# Minibinder edits against an ABM domain-containing protein

The target was a bacterial ABM domain-containing protein.

Target sequence: MSYKVVLVFDLVQGMADEELRRSQEDGSFPNLLAAQPGFREFELVKVNESKTLSIQTWETEKDWWQALETVRQQAASTAADPPRENILISRDFLGGWVKAHRAVGG

Starting binder: MVKTYASIVDDKIYVLIDKGYFMAVVSVKYDKGDVKGSLEALKKAIKDAASDEIDKDDEFTVVVEKNQDSVTEEDVEEVKKAVEEALEEIKQ

Structure prediction before any mutation:
Amino acid sequence: MSYKVVLVFDLVQGMADEELRRSQEDGSFPNLLAAQPGFREFELVKVNESKTLSIQTWETEKDWWQALETVRQQAASTAADPPRENILISRDFLGGWVKAHRAVGG
Amino acid sequence: MVKTYASIVDDKIYVLIDKGYFMAVVSVKYDKGDVKGSLEALKKAIKDAASDEIDKDDEFTVVVEKNQDSVTEEDVEEVKKAVEEALEEIKQ
Repeated sequence: MSYKVVLVFDLVQGMADEELRRSQEDGSFPNLLAAQPGFREFELVKVNESKTLSIQTWETEKDWWQALETVRQQAASTAADPPRENILISRDFLGGWVKAHRAVGG
Repeated sequence: MVKTYASIVDDKIYVLIDKGYFMAVVSVKYDKGDVKGSLEALKKAIKDAASDEIDKDDEFTVVVEKNQDSVTEEDVEEVKKAVEEALEEIKQ
């Protein structure tokens, strides 16, 4: 049984591609999470020019919470880098266990 | 808007406090033999993590997830109340 986390990012208009680029850098929040125990995968989705999604799969809800604690402390320790322009208007978290799965070959 | 998410997972309460660029995660032990003490510890952890970042006129939402069978609706309501109280006390 897996655990899904969906983050919804509302961004300054026109900044979706920039958010996706930042998310894929070394040391980005998603990449730090990807190094944690229990991580399985993430997908980054552009909805429109001001909205993106991060869809994450974890082995368990506990793994996600523990990863989040660990990574949040790592991000705080690197906050001395020059600040970037803030393009985030708001973020939502949605989490839940996978109860059904259907896939087709190929 | 301060968006707050919590869950009781095994013997811990986890809370994510998200105000955009500021984001904090705290956890405390949830001891069913001492629920009041556990909730007091939770409130202190929230205040320690977020008191410098939450403004008096911030609005907030609190969502507590129930993802384990051992977690009761009463557990969820007590955690939600404690999180709300901690956030409101920060705003005082």

All structures and binding effects described here were computed, not measured.

## The binder's position 20 loop and first strand

The first mutant carried Gly20Leu, in a binder loop where glycine made only a backbone hydrogen bond to target Arg91. The modeled complex suggested tighter binding than the starting design. Leucine kept that bond and settled against target Leu88, Ile89 and Ser90, while binder Tyr21 gained hydrogen bonds to the backbone of target Ile87 and Leu88. The added side chain probably covered nonpolar surface and steadied the loop. This mutant became the template, the best design so far and the basis for further edits.

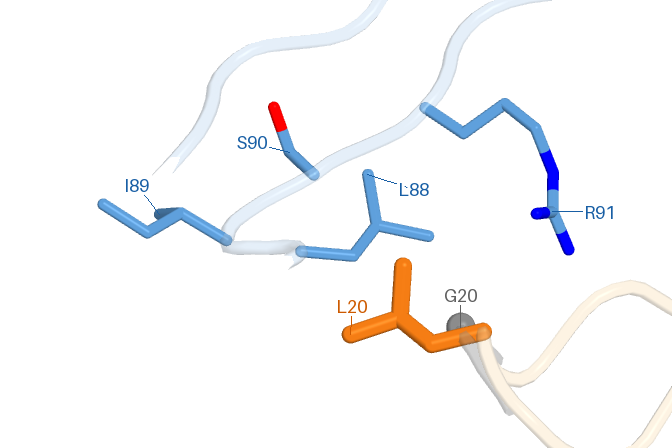
Gly20Leu beside target Leu88, Ile89, Ser90 and Arg91, with the old side chain gray, the new one orange and target residues blue. Each close-up shows one of several predicted models, with close polar atoms joined by dashes; the discussion ignores those that don't recur across predictions.

Tyr5Arg replaced a first-strand tyrosine that lay against target Phe93 and hydrogen-bonded to its backbone. Carrying it, the binder was essentially unchanged in predicted binding. Arginine only grazed target Trp65, Phe93, Leu94 and Gly95, and binder Glu65 gained a hydrogen bond to target Tyr3 while nearing the like-charged target Glu61. The tyrosine seemed dispensable, but the tie left the template as it was.

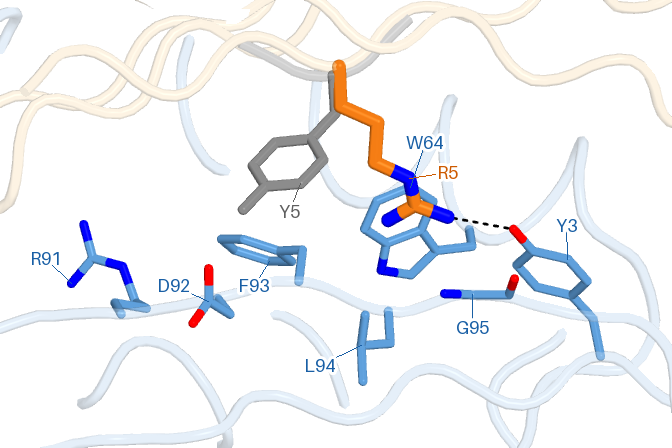
Tyr5Arg near target Trp64, Phe93, Leu94 and Gly95.

Leu20Val shortened the side chain resting on target Leu88, Ile89 and Ser90. Against the template, the prediction was a tie. Valine retained the Leu88 contact and the backbone bond to Arg91, suggesting that a compact aliphatic group was enough.

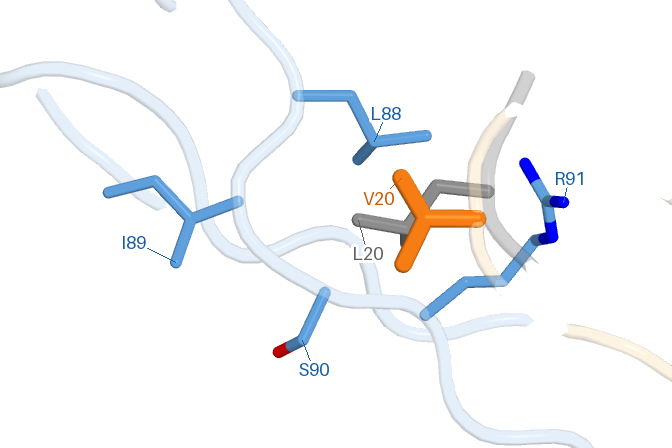
Leu20Val beside target Leu88, Ile89, Ser90 and Arg91.

Val9Ile enlarged a first-strand residue that leaned on Glu61 and Lys62 of a target helix. With it, the binder likely ranked alongside the template. Isoleucine kept both contacts and reached target Trp65, but the extra carbon apparently added little.

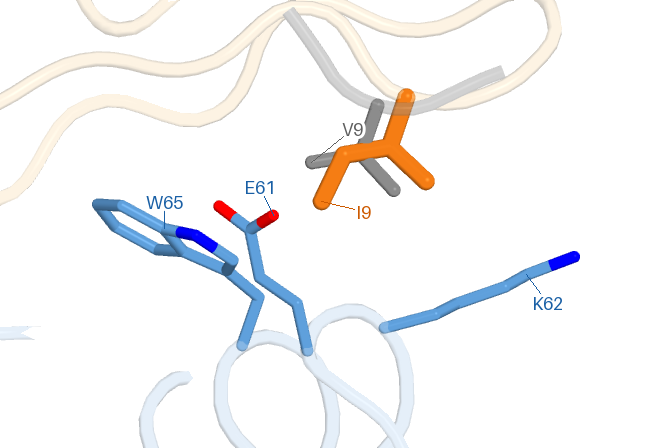
Val9Ile with target Glu61, Lys62 and Trp65.

## Facing the target's helix

Val15Leu altered a second-strand residue that only brushed target Trp65. It yielded a binder predicted to grip about as firmly as the template. Leucine stayed equally peripheral, which probably explained the tie, although binder Lys3 stopped packing against target Asp92.

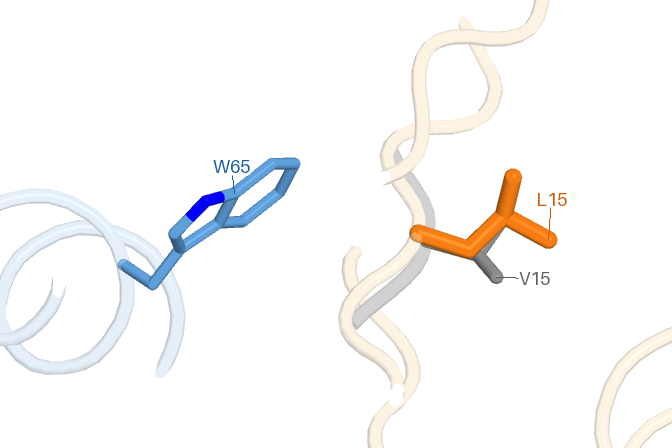
Val15Leu near target Trp65.

Val9Gly removed the side chain touching target Glu61 and Lys62. The modeled complex suggested looser binding, so the template kept valine. Glycine made no lasting contact, and the salt bridge to Lys62 passed from binder Asp10 to Asp11. Binder Asn67 also lost its hydrogen bond to Glu61, and binder Met23 left target Phe29. Lost packing and a more flexible strand were both plausible causes.

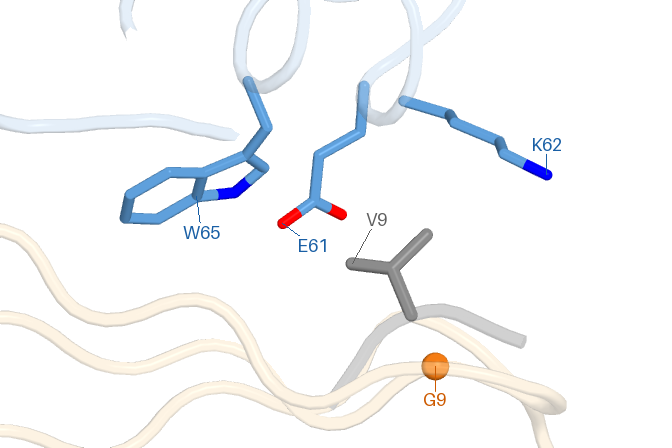
Val9Gly with target Glu61, Lys62 and Trp65.

## Along the target's Ile89–Phe93 strand

Lys3Pro replaced a first-strand lysine that hydrogen-bonded to the backbone of target Arg91 and both packed and formed a salt bridge with target Asp92. Carrying it, the binder was impaired in predicted binding. Proline hardly reached either residue. Binder Tyr21 lost its bond to target Ile87 and its packing against Leu88, and binder Met23 left target Phe93. Proline lacks both a charge and a backbone NH, so lost pairing and a distorted strand could each have contributed.

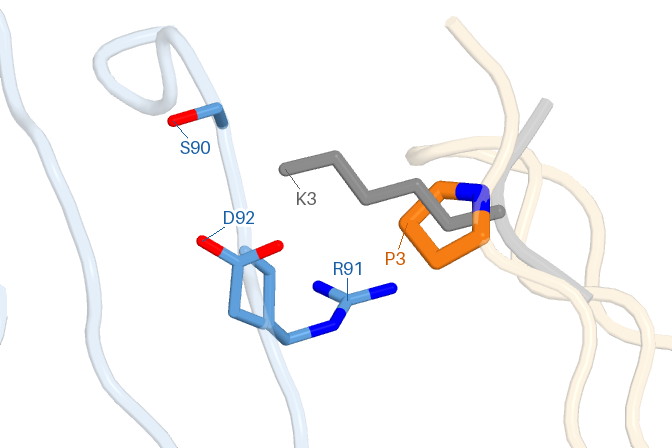
Lys3Pro beside target Ser90, Arg91 and Asp92.

Leu20Tyr put an aromatic ring where leucine met target Leu88, Ile89 and Ser90. The predicted advantage went to the template. Tyrosine kept the backbone bond to Arg91 but packed only against Ile89. Binder Lys3 and Tyr21 lost their bonds to target Arg91 and Ile87, respectively, and new bonds from binder Tyr5 to target Asp92 and binder Glu65 to target Tyr3 did not compensate. The ring was probably too bulky to sit as leucine had.

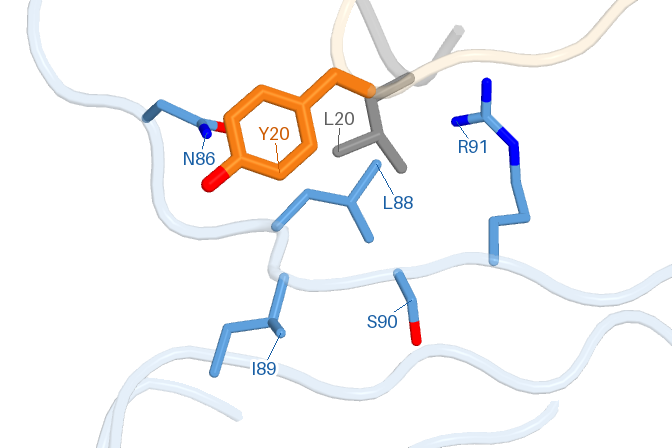
Leu20Tyr with target Asn86, Leu88, Ile89, Ser90 and Arg91.

Leu16Ile changed a second-strand residue nestled among target Trp65, Leu68 and Phe93. With it, the binder likely ranked below the template. Isoleucine kept those partners and added target Trp64, while binder Val25 lost touch with Trp65. The contacts offered no clear explanation, though branching close to the backbone may have fitted poorly.

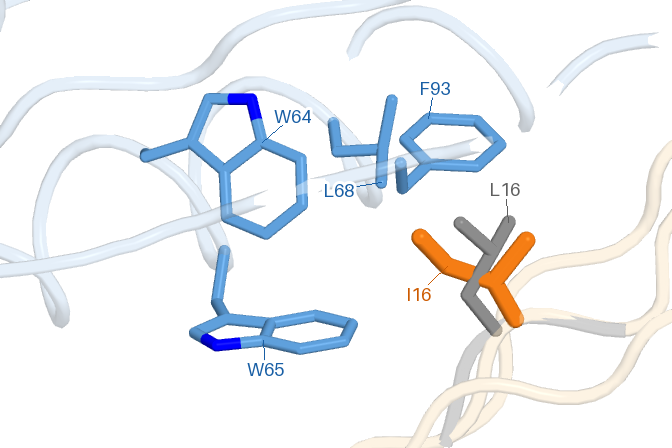
Leu16Ile among target Trp64, Trp65, Leu68 and Phe93.

Tyr5Met removed the ring and hydroxyl that engaged target Phe93. It yielded a binder expected to grip as firmly as the template. Methionine lost the hydrogen bond but lay against target Trp64, Trp65 and Phe93, and binder Leu20 gained packing with target Arg91. Together with the arginine mutant, this suggested a tolerant position.

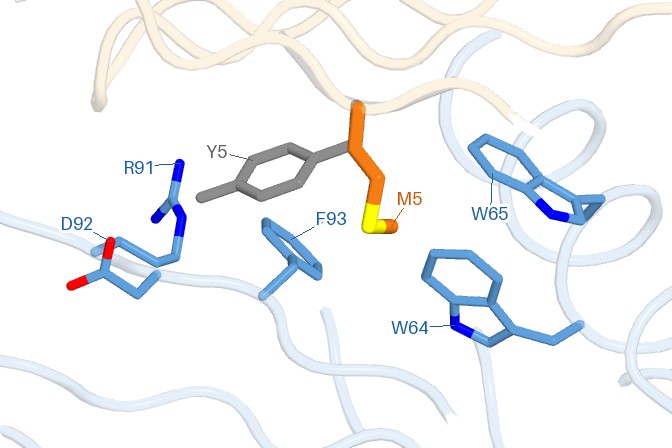
Tyr5Met with target Trp64, Trp65 and Phe93.

Asp18Tyr replaced the second-strand aspartate that formed a salt bridge with target Arg91. The modeled complex suggested weaker binding than the template. Tyrosine rested on target Asp92 and Phe93 and took over the Phe93 backbone bond from binder Tyr5, which shifted toward target Tyr3, Trp64 and Trp65. These contacts apparently did not repay the loss of a well-placed charge pair.

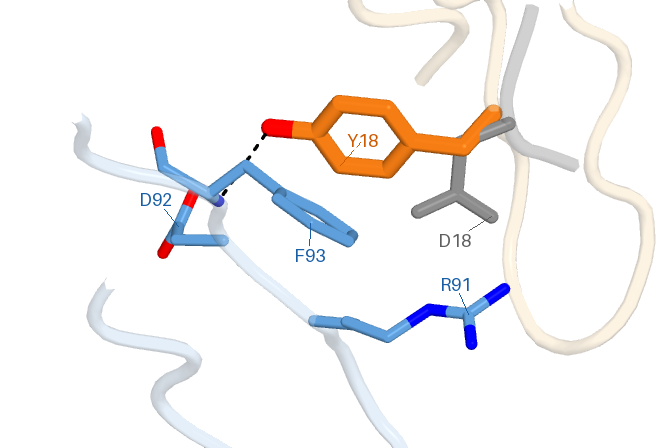
Asp18Tyr beside target Arg91, Asp92 and Phe93.

## Around target Trp65 and Lys62

Leu16Gln introduced a polar group where leucine touched target Trp65, Leu68 and Phe93. Carrying it, the binder was about unchanged in predicted binding, and the template kept leucine. Glutamine held Trp65 and Leu68 but not Phe93, and binder Glu65 again bonded to target Tyr3 near Glu61. Binder Val25 left Trp65 here too, so that loss alone could not explain the isoleucine result. Shape may have mattered more than hydrophobicity, since neither leucine nor glutamine branches at the first side-chain carbon.

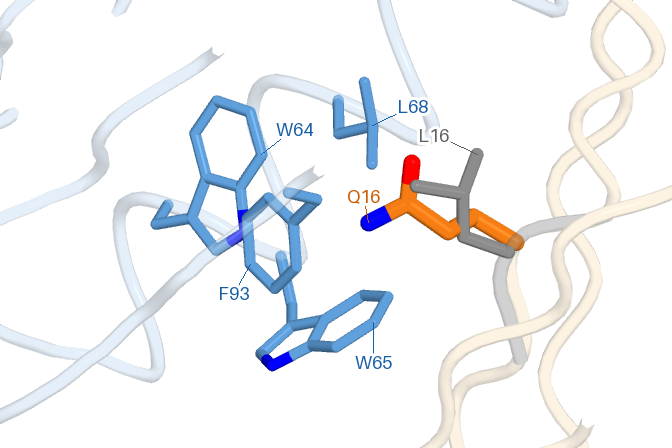
Leu16Gln among target Trp64, Trp65, Leu68 and Phe93.

Tyr14Leu exchanged a second-strand aromatic residue lying against target Trp65 for an aliphatic one. The template came out ahead in predicted binding. Leucine still touched Trp65, but binder Lys3 lost its bond to target Arg91, and binder Tyr21 lost its bonds to target Ile87 and Leu88. The broad ring may have helped seat the whole binder.

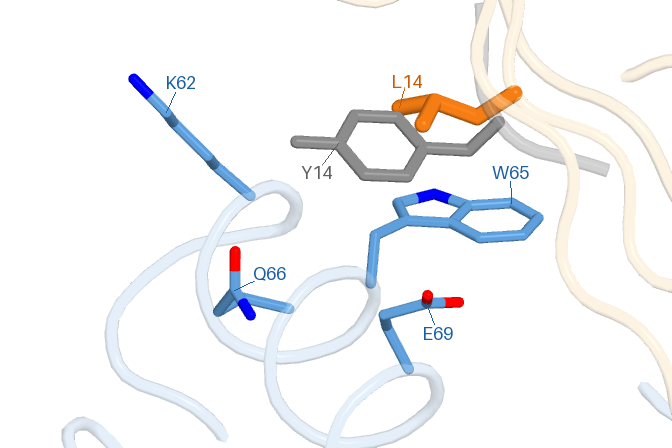
Tyr14Leu with target Lys62, Trp65, Gln66 and Glu69.

Asp10Glu lengthened the loop residue that formed a salt bridge with target Lys62. With it, the binder likely ranked level with the template. Glutamate preserved the bridge and also packed against the lysine, whose flexibility probably accommodated either acid.

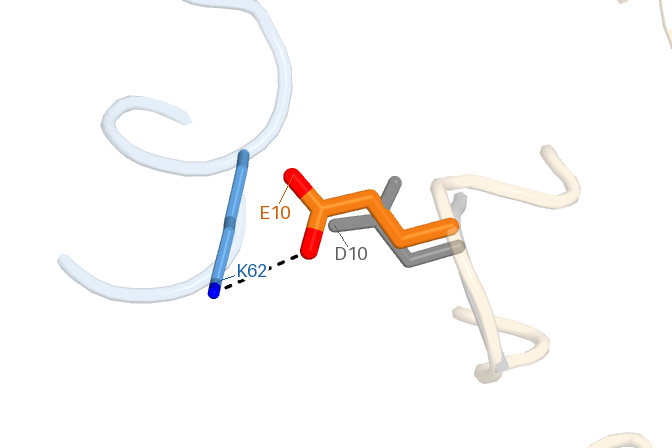
Asp10Glu beside target Lys62.

## Target Arg91 and the binder's loops

Leu20Glu placed a charge where leucine covered target Leu88, Ile89 and Ser90. It yielded a binder predicted to grip less firmly than the template. Only the backbone bond to Arg91 remained, with no salt bridge to that arginine. A carboxylate, which is costly to strip of water, probably suited this nonpolar patch poorly.

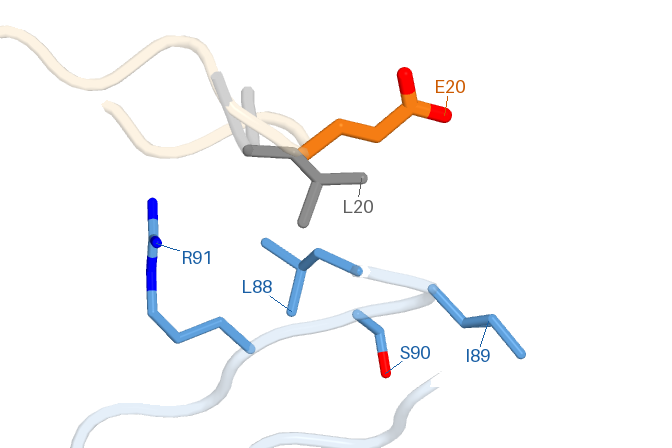
Leu20Glu near target Leu88, Ile89, Ser90 and Arg91.

Asp18Glu added one carbon to the acid paired with target Arg91. The modeled complex suggested looser binding than the template. The salt bridge survived, and binder Lys19 gained a backbone bond to Arg91. However, binder Tyr21 lost its bonds to target Ile87 and Leu88, and binder Lys3 no longer packed against target Asp92. The longer side chain probably nudged the adjoining loop, so charge alone seemed insufficient.

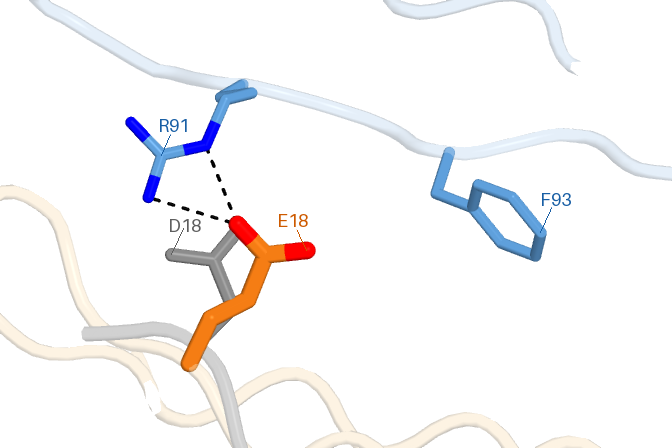
Asp18Glu with target Arg91 and Phe93.

Glu65Phe changed a binder loop residue that only skimmed target Gly95. Carrying it, the binder was improved in predicted binding over the template. Phenylalanine packed against target Trp65, while binder Val25 gave up its contact there. The gain may have come from aromatic packing, from removing an acid that had approached target Glu61 in several mutants, or both. This edit was kept.

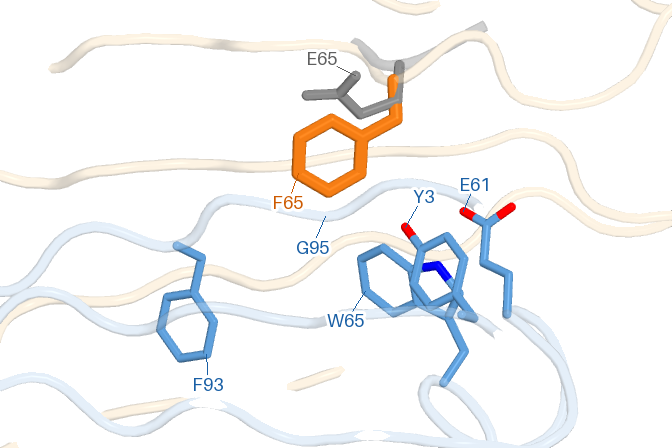
Glu65Phe with target Tyr3, Glu61, Trp65, Phe93 and Gly95.

## The whole interface

The best design combined Gly20Leu and Glu65Phe. It was predicted to bind better than the starting design, with a confidently modeled interface.

Final binder: MVKTYASIVDDKIYVLIDKLYFMAVVSVKYDKGDVKGSLEALKKAIKDAASDEIDKDDEFTVVVFKNQDSVTEEDVEEVKKAVEEALEEIKQ

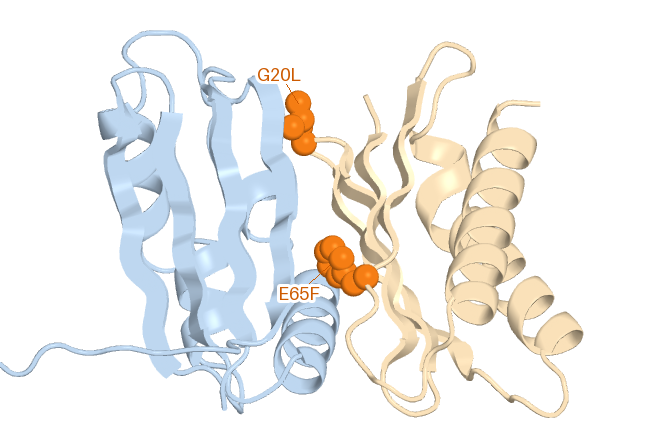
The final complex, with the target pale blue, the binder pale orange and the side chains that differ from the start as orange spheres.

On the target's helical side, the predictions favored surrounding Trp65 with aromatic residues at binder positions 14 and 65, and leucine or glutamine rather than isoleucine at 16. Target Glu61 and Lys62 were well served by valine or isoleucine at binder position 9, where glycine fared worse, and either acid worked at 10.

Along the target's Ile87–Phe93 stretch, they favored leucine or valine at binder position 20 over glycine, tyrosine or glutamate. They also favored keeping binder Lys3 against target Asp92, with no proline there, and the short Asp18 against target Arg91. Binder Tyr21 was never edited, but every mutant that lost its bond to the target's Ile87 backbone ranked lower. Binder positions 5 and 15 tolerated the changes tried.

Overall, the predictions favored well-fitted nonpolar side chains on target Leu88 and Trp65, and disfavored edits that disturbed the surrounding polar bonds, even when they added contacts.